The edge of a β-sheet poses a particular chemical problem: its backbone amides and carbonyls need partners in the right register, while the side chains around them mix charged and greasy surfaces. The site here is such an exposed strand, with a helix alongside, on an acylphosphatase from a Flavobacteriales bacterium. The binder is a 126-residue nanobody (VHH), numbered sequentially rather than by an antibody scheme. All structures and binding effects below are a model's plausible estimates, and none has been measured.

Target sequence: MKKYPKQLNIRIFGKVQGVWFRKSVKEQALRIGITGIVMNEPDGSVFIVAKGTEAQLDEFISYCSKGPELAEVKNIHIEEEEVKSFDGFQIIRD

Starting binder: EVQLVESGGGLVQPGGSLRLSCAASGRPLSRYDIAWFRQAPGQEREFVAGIPRFLNVTLYADSVRGRFTNSRDNSKNTLYLQMNSLRAEDTAVYYCAANGGEILYIGVEPEKYDYWGQGTLVTVSS

This is the structural model for those sequences.
């Protein structure tokens, strides 16, 4: 049976900016097959929009809950949203 | 309205193991993000581990990562915490807590959880 993709909006709080989090997230998203975006937020969090199957999203979020070596993840917020189209996985910088 | 009852606490020696249970009633546990917190005498409540609804991911506090394993059995409407390699600093009252809000949450802030059990005491002492 074919699995349908889902989109999750994920906000990650803790020691997550300035620790290579976005780069690591992009690398893992590309490896797993997740499309979407990642960006830093002014409140110090990392915001991720991730599209993939349930299995892909479980693997991806499992990585994000740990993050790279210097990161410290304290809180994770997750919302399901309407599925959109994305061109690969991009880091959004502002 | 979900009701949560913890059990399985007791006295154990350092290096020992203990398995806590959090039994839910009134509502299916699968509809909630569930977490374990602990509180030692004179301390604030401390996040231990949490599982969001719909996902098979556990967030662990760094102090317990690798020693504690969180698991959910929806058929028994129960959350388990397997605690291995226990240390004196693990001594605390352990609570389970649930968030049923619109946004899934797992994390360290006790105020994000609407429902709480009454706790079970774990004492790690020689």
């Amino acid at each position: 049976m074919k699995k349908y993709p889902k989109q999750l909006n994920i906000r990650i709080f803790g020691k997550v900016q300035g620790v290579w989090f976005r780069k690591s997230v992009k690398e893992q998203a590309l490896r797993i097959g997740i499309t979407g975006i990642v960006m830093n937020e002014p409140d110090g969090s990392v915001f991720i929009v991730a599209k993939g199957t349930e299995a892909q999203l479980d693997e991806f979020i499992s990585y994000c809950s740990k993050g790279p070596e210097l990161a410290e993840v304290k809180n994770i917020h997750i919302e399901e949203e309407e599925v959109k189209s994305f061109d690969g996985f991009q880091i959004i910088r502002d | 309205e979900v009701q949560l009852v913890e059990s399985g606490g007791g006295l154990v020696q350092p290096g020992g193991s203990l398995r806590l249970s959090c039994a839910a009633s009134g509502r299916p546990l699968s509809r909630y993000d569930i977490a374990w917190f602990r509180q030692a005498p004179g301390q604030e409540r401390e996040f231990v581990a949490g599982i969001p609804r719909f996902l098979n991911v556990t967030l662990y506090a760094d102090s317990v990562r690798g020693r504690f394993t969180n698991s959910r059995d929806n058929s028994k409407n129960t959350l388990y915490l397997q605690m291995n390699s226990l240390r004196a600093e693990d001594t605390a009252v352990y609570y389970c807590a649930a968030n049923g809000g619109e946004i899934l949450y797992i994390g360290v802030e006790p105020e994000k959880y609407d429902y709480w059990g009454q706790g079970t005491l774990v004492t790690v002492s020689s």

At the start, the binder's CDR3 runs along the target strand, with Leu104, Ile106 and Val108 making backbone hydrogen bonds to the target's Ile78, Ile76 and Lys74, respectively. CDR2 faces the helix. Each candidate is made from, and compared with, the best design so far, called the reference.

## Candidate 1: L55K/V57S/I106V

Carrying L55K/V57S/I106V, the binder is predicted to be severely impaired in binding. In the reference, Leu55 grazes the target's Asp58, Ile61 and Ile78, Val57 rests on its Ile61 and Ser62, and Ile106 lies against its Ile76. The variant has no reliable placement. Each substitution reduces hydrophobic character, but their effects cannot be separated, and the reference stands.

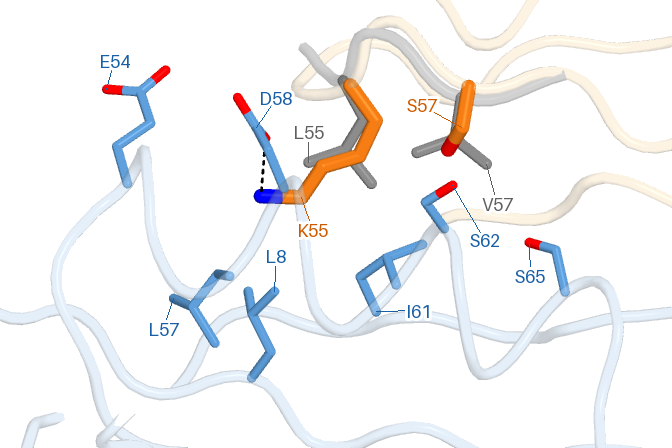
L55K/V57S near target Asp58, Ile61 and Ser62, with old side chains gray, new ones orange and target residues blue. Dashes in these pictures mark polar contacts in a single prediction; the text follows the consensus of the predictions, so the two can differ.

## Candidate 2: I106V

I106V alone makes the binder bind worse in the prediction. Valine keeps isoleucine's β-branch but is a carbon shorter, and the model no longer docks the binder with confidence. That extra reach toward the target's Ile76 probably helps seat CDR3, so Ile106 stays.

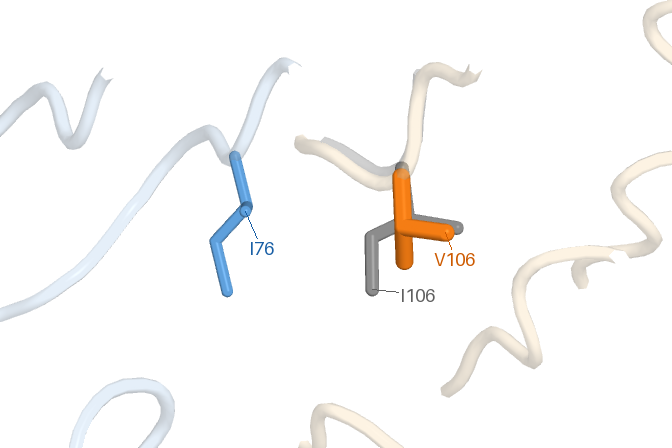
I106V beside target Ile76.

## Candidate 3: L59I

With L59I, predicted affinity stays about where it was. CDR2's Leu59 only brushes the target's Ser65, Val73 and Lys74, whereas Ile59 settles against Ser65. Binder Arg65 gains contact with target Lys66, but binder Ile106 loses its packing on Ile76. These changes may offset each other, and the substitution is not kept.

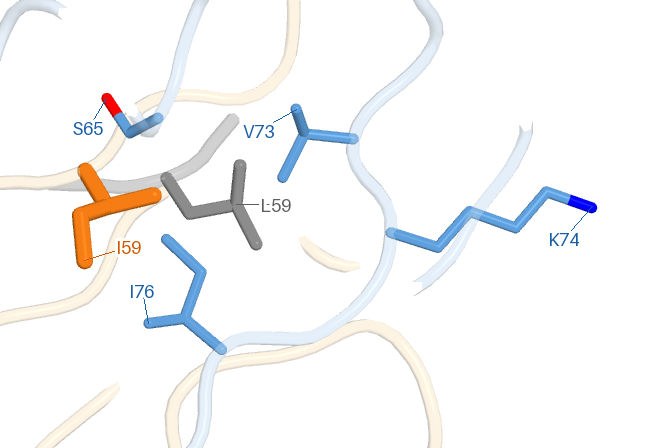
L59I with target Ser65, Val73, Lys74 and Ile76.

## Candidate 4: E102R

For E102R, the computed binding verdict is favorable. Glu102, in CDR3, has no lasting contact with the target, while Arg102 forms a salt bridge with the target's Glu79. Reversing the charge near this acid plausibly outweighs the loss of the backbone bond between binder Val108 and target Lys74. This candidate becomes the reference.

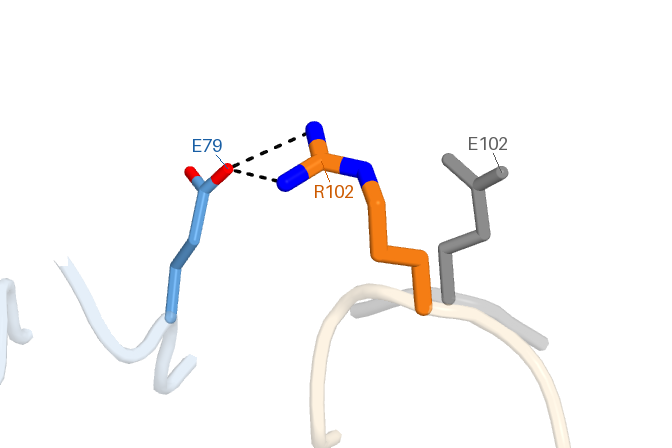
E102R beside target Glu79.

## Candidate 5: I34M

The binder carrying I34M is predicted to outperform the reference. Neither isoleucine nor methionine at this CDR1 position touches the target consistently, so contacts do not explain the gain. An effect on the nanobody's internal packing is conceivable. Met34 is carried forward along with Arg102.

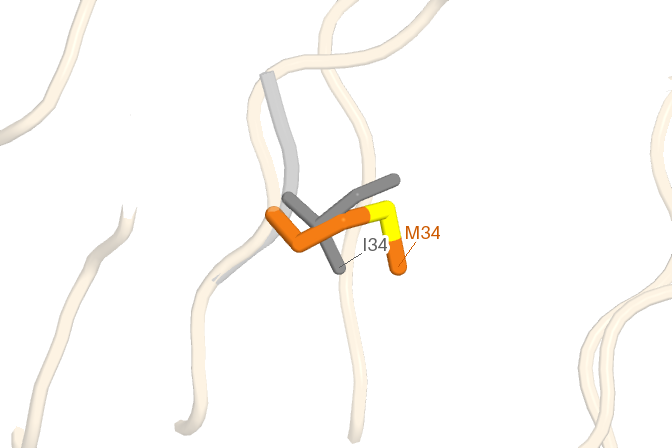
I34M, with no target residue close enough to draw.

## Candidate 6: L59I/Y105R/G107A

In the L59I/Y105R/G107A variant, modelled recognition of the target is far poorer, with no dependable pose. In the reference, Leu59 contacts target Val73, Tyr105 hydrogen-bonds to Asn75 and lies against Asn75 and His77, and Gly107 skims Lys74 and Asn75. Since L59I was neutral earlier, suspicion falls on the CDR3 substitutions, though neither is isolated. None is kept.

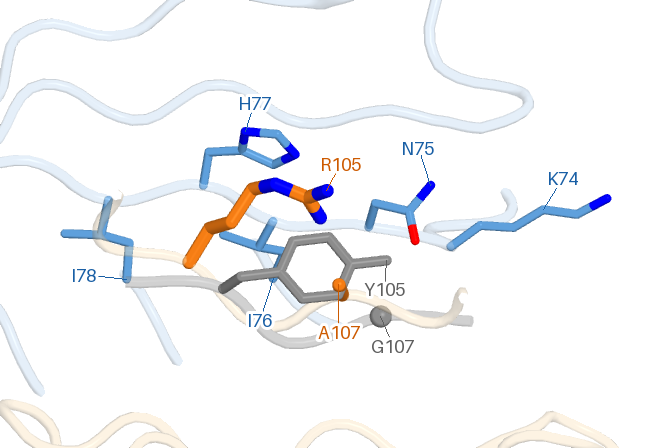
Y105R/G107A laid onto the reference pose, along target Lys74 to Ile78.

## Candidate 7: R102A/Y105R

Carrying R102A/Y105R, the binder is expected to be greatly impaired, and the model cannot place it reliably. Alanine cannot make Arg102's salt bridge to target Glu79, and arginine replaces the flat ring that covers target Asn75 and His77 with a flexible, charged chain. The starting design docks without that bridge, which hints that losing Tyr105 matters more. The reference stands.

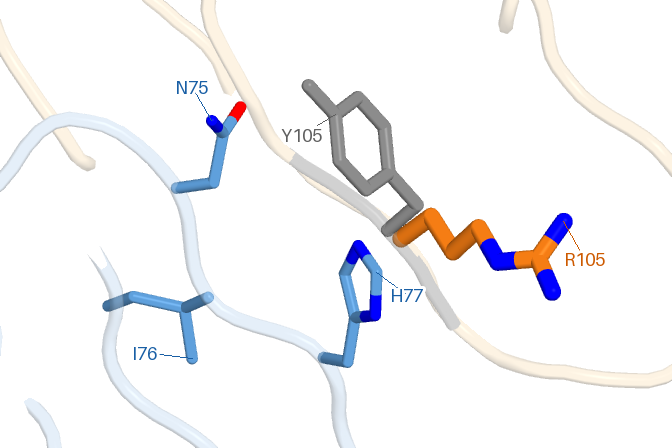
Y105R beside target Asn75, Ile76 and His77.

## Candidate 8: I106R

I106R makes predicted binding much worse. The backbone bond and packing with target Ile76 disappear, and Arg106 merely grazes Asn75, Ile76 and His77 in a shifted pose. Binder Val57 and Leu59 leave target Ile61 and Val73, and Tyr105 loses its hydrogen bond to Asn75. A long, charged side chain apparently cannot fill isoleucine's hydrophobic seat, and it is dropped.

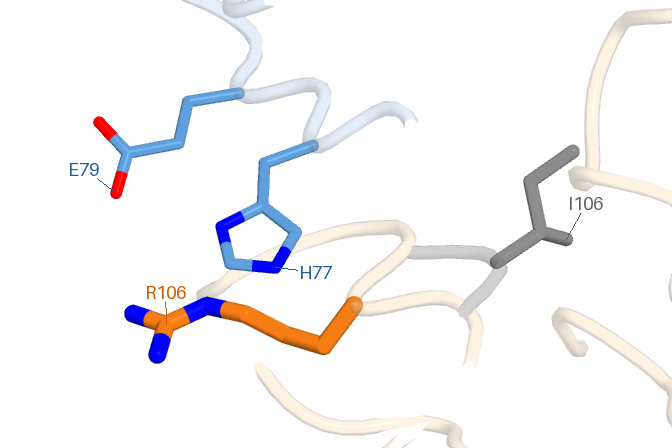
I106R with target His77 and Glu79, the old binder laid onto the new pose.

## Candidate 9: I106L/E109D/K112R

With I106L/E109D/K112R, predicted affinity falls. Leu106 preserves the backbone bond and packing with target Ile76, while CDR3 positions 109 and 112 stay in marginal contact with Asn75 and His77, respectively. Binder Ile103 gains contact with His77, and Leu59 loses Val73. These small changes do not clearly explain the decline or single out a substitution, and the reference stands.

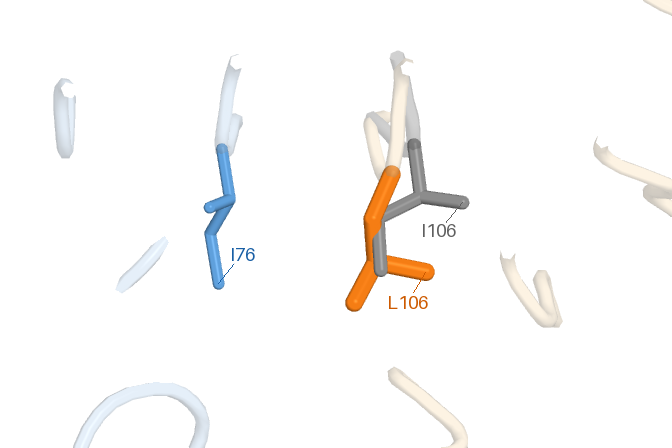
I106L beside target Ile76.

## Candidate 10: L29I

For L29I, the computed binding verdict is neutral. This CDR1 position makes no persistent target contact with either residue, and exchanging hydrophobic isomers away from the interface seems to matter little. Leu29 is retained.

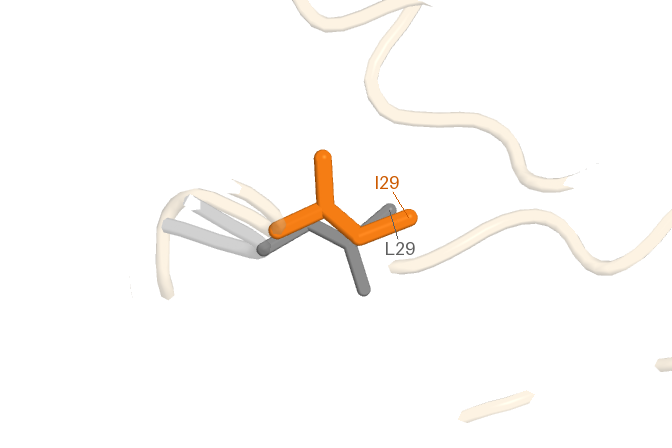
L29I, with no target residue close enough to draw.

## Candidate 11: L55N

The binder carrying L55N is predicted to underperform the reference by a wide margin. Leu55 in CDR2 rests against Asp58 on the target helix, and with asparagine no convincing complex emerges. Although its partner is an acid, leucine seems to serve as nonpolar cover for a helix face that also bears Ile61, a role a polar amide fills poorly. Leu55 stays.

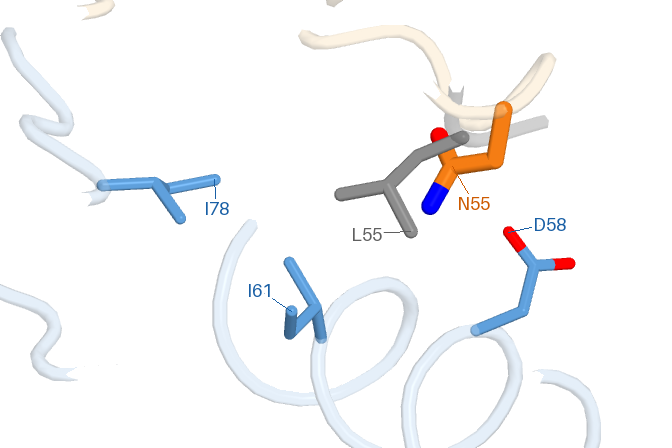
L55N laid onto the reference pose, near target Asp58, Ile61 and Ile78.

## Candidate 12: V57P/I106P/G107Q

In the V57P/I106P/G107Q variant, predicted recognition is much poorer and the placement is uncertain. Proline lacks the backbone NH used in strand pairing, so at 106 it may disrupt the bond to target Ile76. The candidate also replaces Val57, which lies on target Ile61 and Ser62, and adds bulk at 107 beside Lys74 and Asn75. Any of these could contribute, and all are discarded.

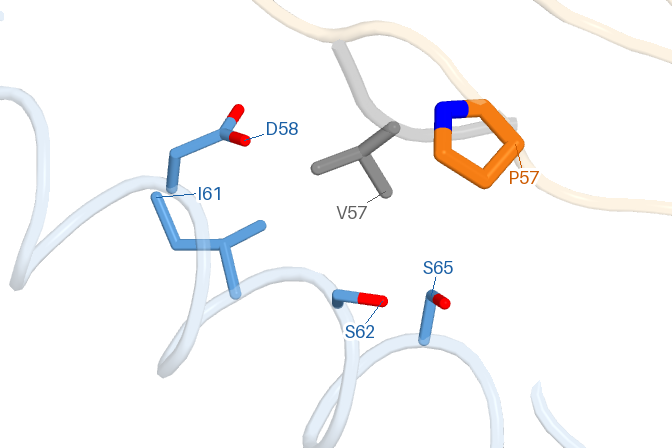
V57P laid onto the reference pose, near target Asp58, Ile61, Ser62 and Ser65.

## Candidate 13: I103Y/I106D

Carrying I103Y/I106D, the binder is heavily impaired in modelled binding and finds no trustworthy pose. Tyrosine enlarges the CDR3 residue lying against target Glu79, and aspartate puts a short, charged group where Ile106 meets target Ile76. The latter fits the earlier sensitivity of position 106, leaving the effect of Tyr103 unknown. Neither is kept.

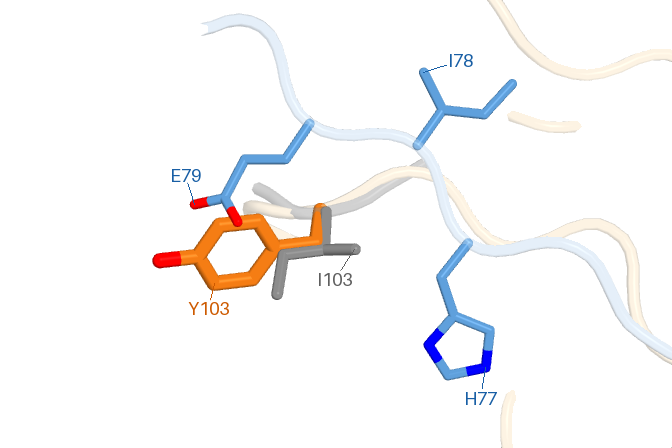
I103Y laid onto the reference pose, near target His77, Ile78 and Glu79.

## Candidate 14: F54I/V108E/D114S

F54I/V108E/D114S makes the binder bind better in the prediction. In CDR2, Ile54 reaches the target's Leu8, where Phe54 had no stable contact. Glu108 keeps Val108's packing on target Lys74 and its backbone hydrogen bond to Asn75, but lacks the backbone pairing with Lys74 that the current reference has regained. Position 114 stays off the interface. Added hydrophobic contact and an acid near a lysine are both plausible benefits, though neither is isolated. All three substitutions enter the reference.

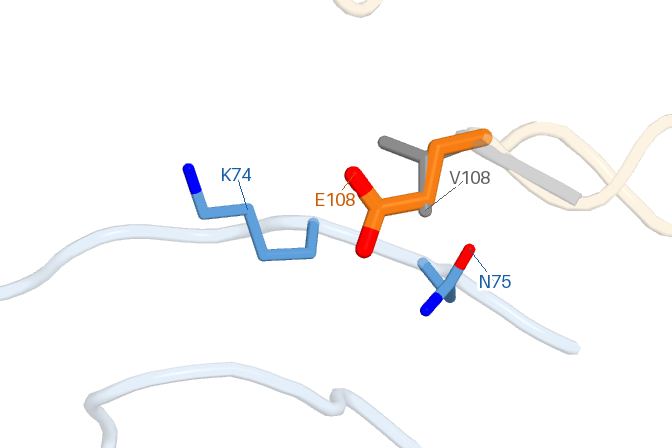
V108E beside target Lys74 and Asn75.

## Candidate 15: G107T

With G107T, predicted affinity falls steeply. Gly107 makes only glancing contact with the target's Lys74 and Asn75, yet threonine leaves the binder without a credible pose. Glycine may be needed for the close approach it allows, or for a backbone shape that other residues resist. It is retained.

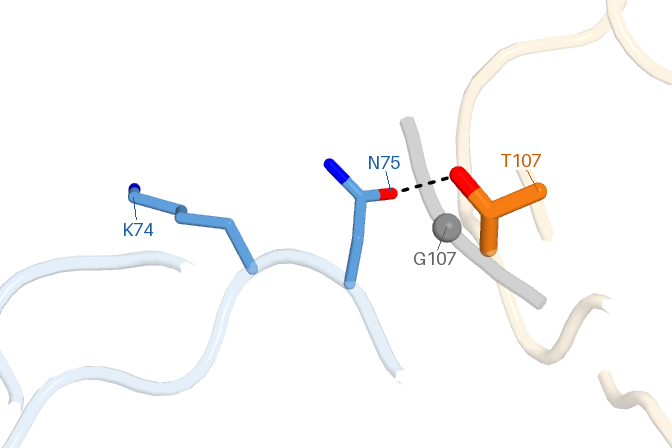
G107T beside target Lys74 and Asn75.

## Candidate 16: G107S

For G107S, the computed binding verdict is strongly unfavorable. Serine is smaller than threonine and unbranched, but the model again fails to settle the binder against target Lys74 and Asn75. This suggests that even a small side chain is too much at 107, and the reference stands.

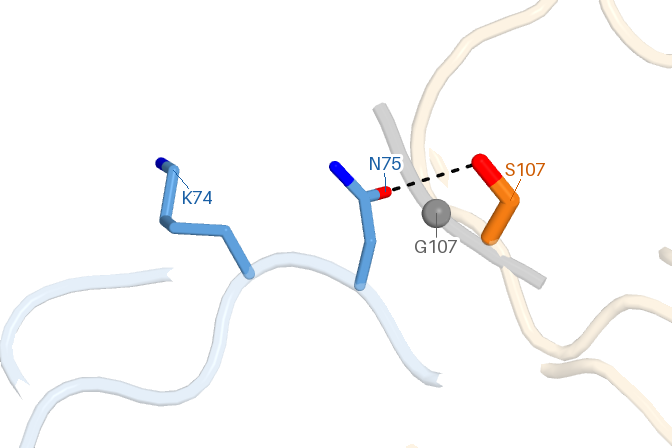
G107S beside target Lys74 and Asn75.

## Candidate 17: V57Y/G107A/K112I

The binder carrying V57Y/G107A/K112I is predicted to fall far short of the reference, with no well-defined placement. Tyrosine may crowd the spot where Val57 meets target Asp58, Ile61 and Ser62, while Lys112 had only a faint contact with His77 to lose. The loss of Gly107 could suffice, so the other substitutions cannot be judged. None is kept.

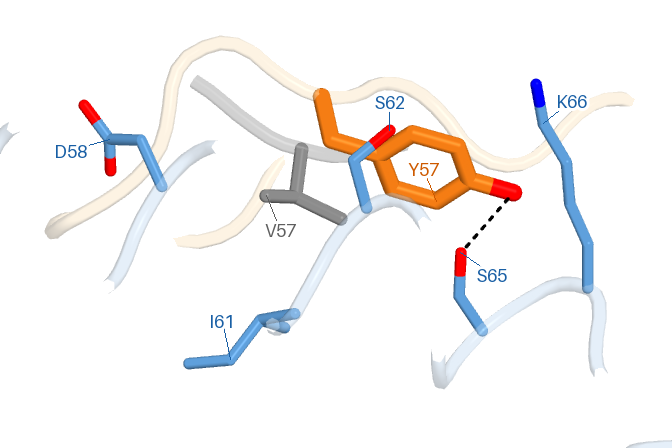
V57Y near target Asp58, Ile61, Ser62, Ser65 and Lys66.

## Candidate 18: L104F/Y105H/G107Y

In the L104F/Y105H/G107Y variant, modelled recognition is far poorer and docking is unreliable. Phenylalanine enlarges the residue paired with target Ile78, and histidine shortens the one that hydrogen-bonds to Asn75. A large ring in place of Gly107 is a likely culprit and could mask the effects of both. The reference stands.

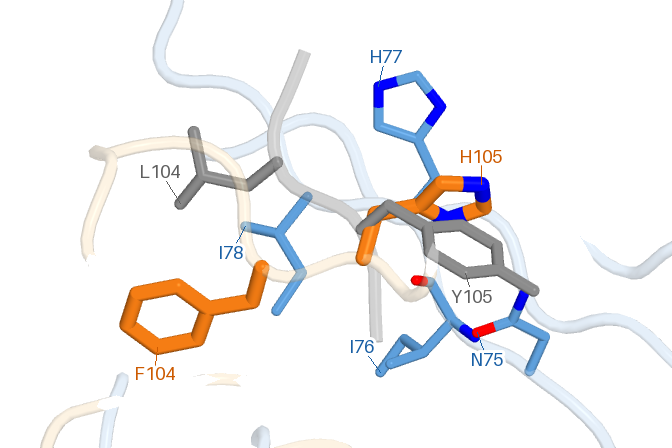
L104F/Y105H along target Asn75 to Ile78.

## Candidate 19: P52L/L104Y

Carrying P52L/L104Y, the binder is improved in predicted binding. Tyr104 keeps leucine's backbone bond and packing with target Ile78, showing that an aromatic ring can fit here. In CDR2, Leu52 only brushes Ile78, as proline did, while binder Ile54 and Val57 lose contact with target Leu8 and Ser62. The contacts do not account for the gain, and neither substitution can be credited alone. Both are kept.

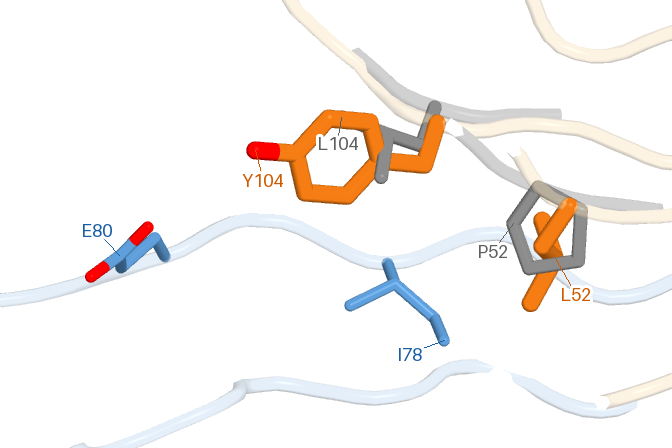
P52L/L104Y near target Ile78 and Glu80.

## The final design and the target's preferences

Candidate 19 is the best design overall. It carries I34M/P52L/F54I/E102R/L104Y/V108E/D114S and is predicted to bind far better than the start, with a confidently modelled interface.

Final binder: EVQLVESGGGLVQPGGSLRLSCAASGRPLSRYDMAWFRQAPGQEREFVAGILRILNVTLYADSVRGRFTNSRDNSKNTLYLQMNSLRAEDTAVYYCAANGGRIYYIGEEPEKYSYWGQGTLVTVSS

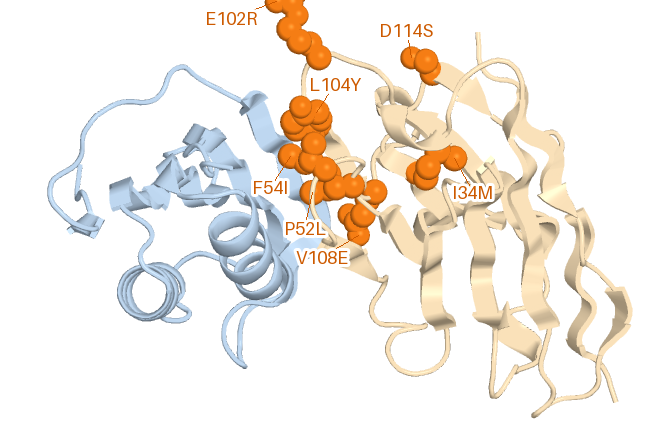
The whole final complex, with the target pale blue, the binder pale orange and side chains that differ from the start as orange spheres.

The predictions favor a CDR3 that pairs backbone to backbone with the target strand, through Tyr104 at Ile78 and Ile106 at Ile76. Position 104 accepts leucine or tyrosine, whereas 106 does best with isoleucine. Tyr105 supplies a ring over target Asn75 and His77 and a hydrogen bond to Asn75, although it is never replaced alone. Position 107 favors glycine, despite how little it touches.

Complementary charges appear useful at the ends of this stretch. Binder Glu108 forms a salt bridge with target Lys74 in the final model. Arg102 helps when introduced, but its bridge to Glu79 is not evident in the final interface, where binder Ile103 still rests on that residue. Framework Asp62 remains close to the like-charged target Glu72, an untested mismatch.

From CDR2, the predictions favor aliphatic side chains: Leu55 against target Leu57, Asp58 and Ile61, Val57 against Ile61, and Leu59 against Val73, with Asn56 adding a backbone hydrogen bond to Asp58. They disfavor a polar residue at 55, a smaller or charged one at 106, and any of the side chains tried at 107.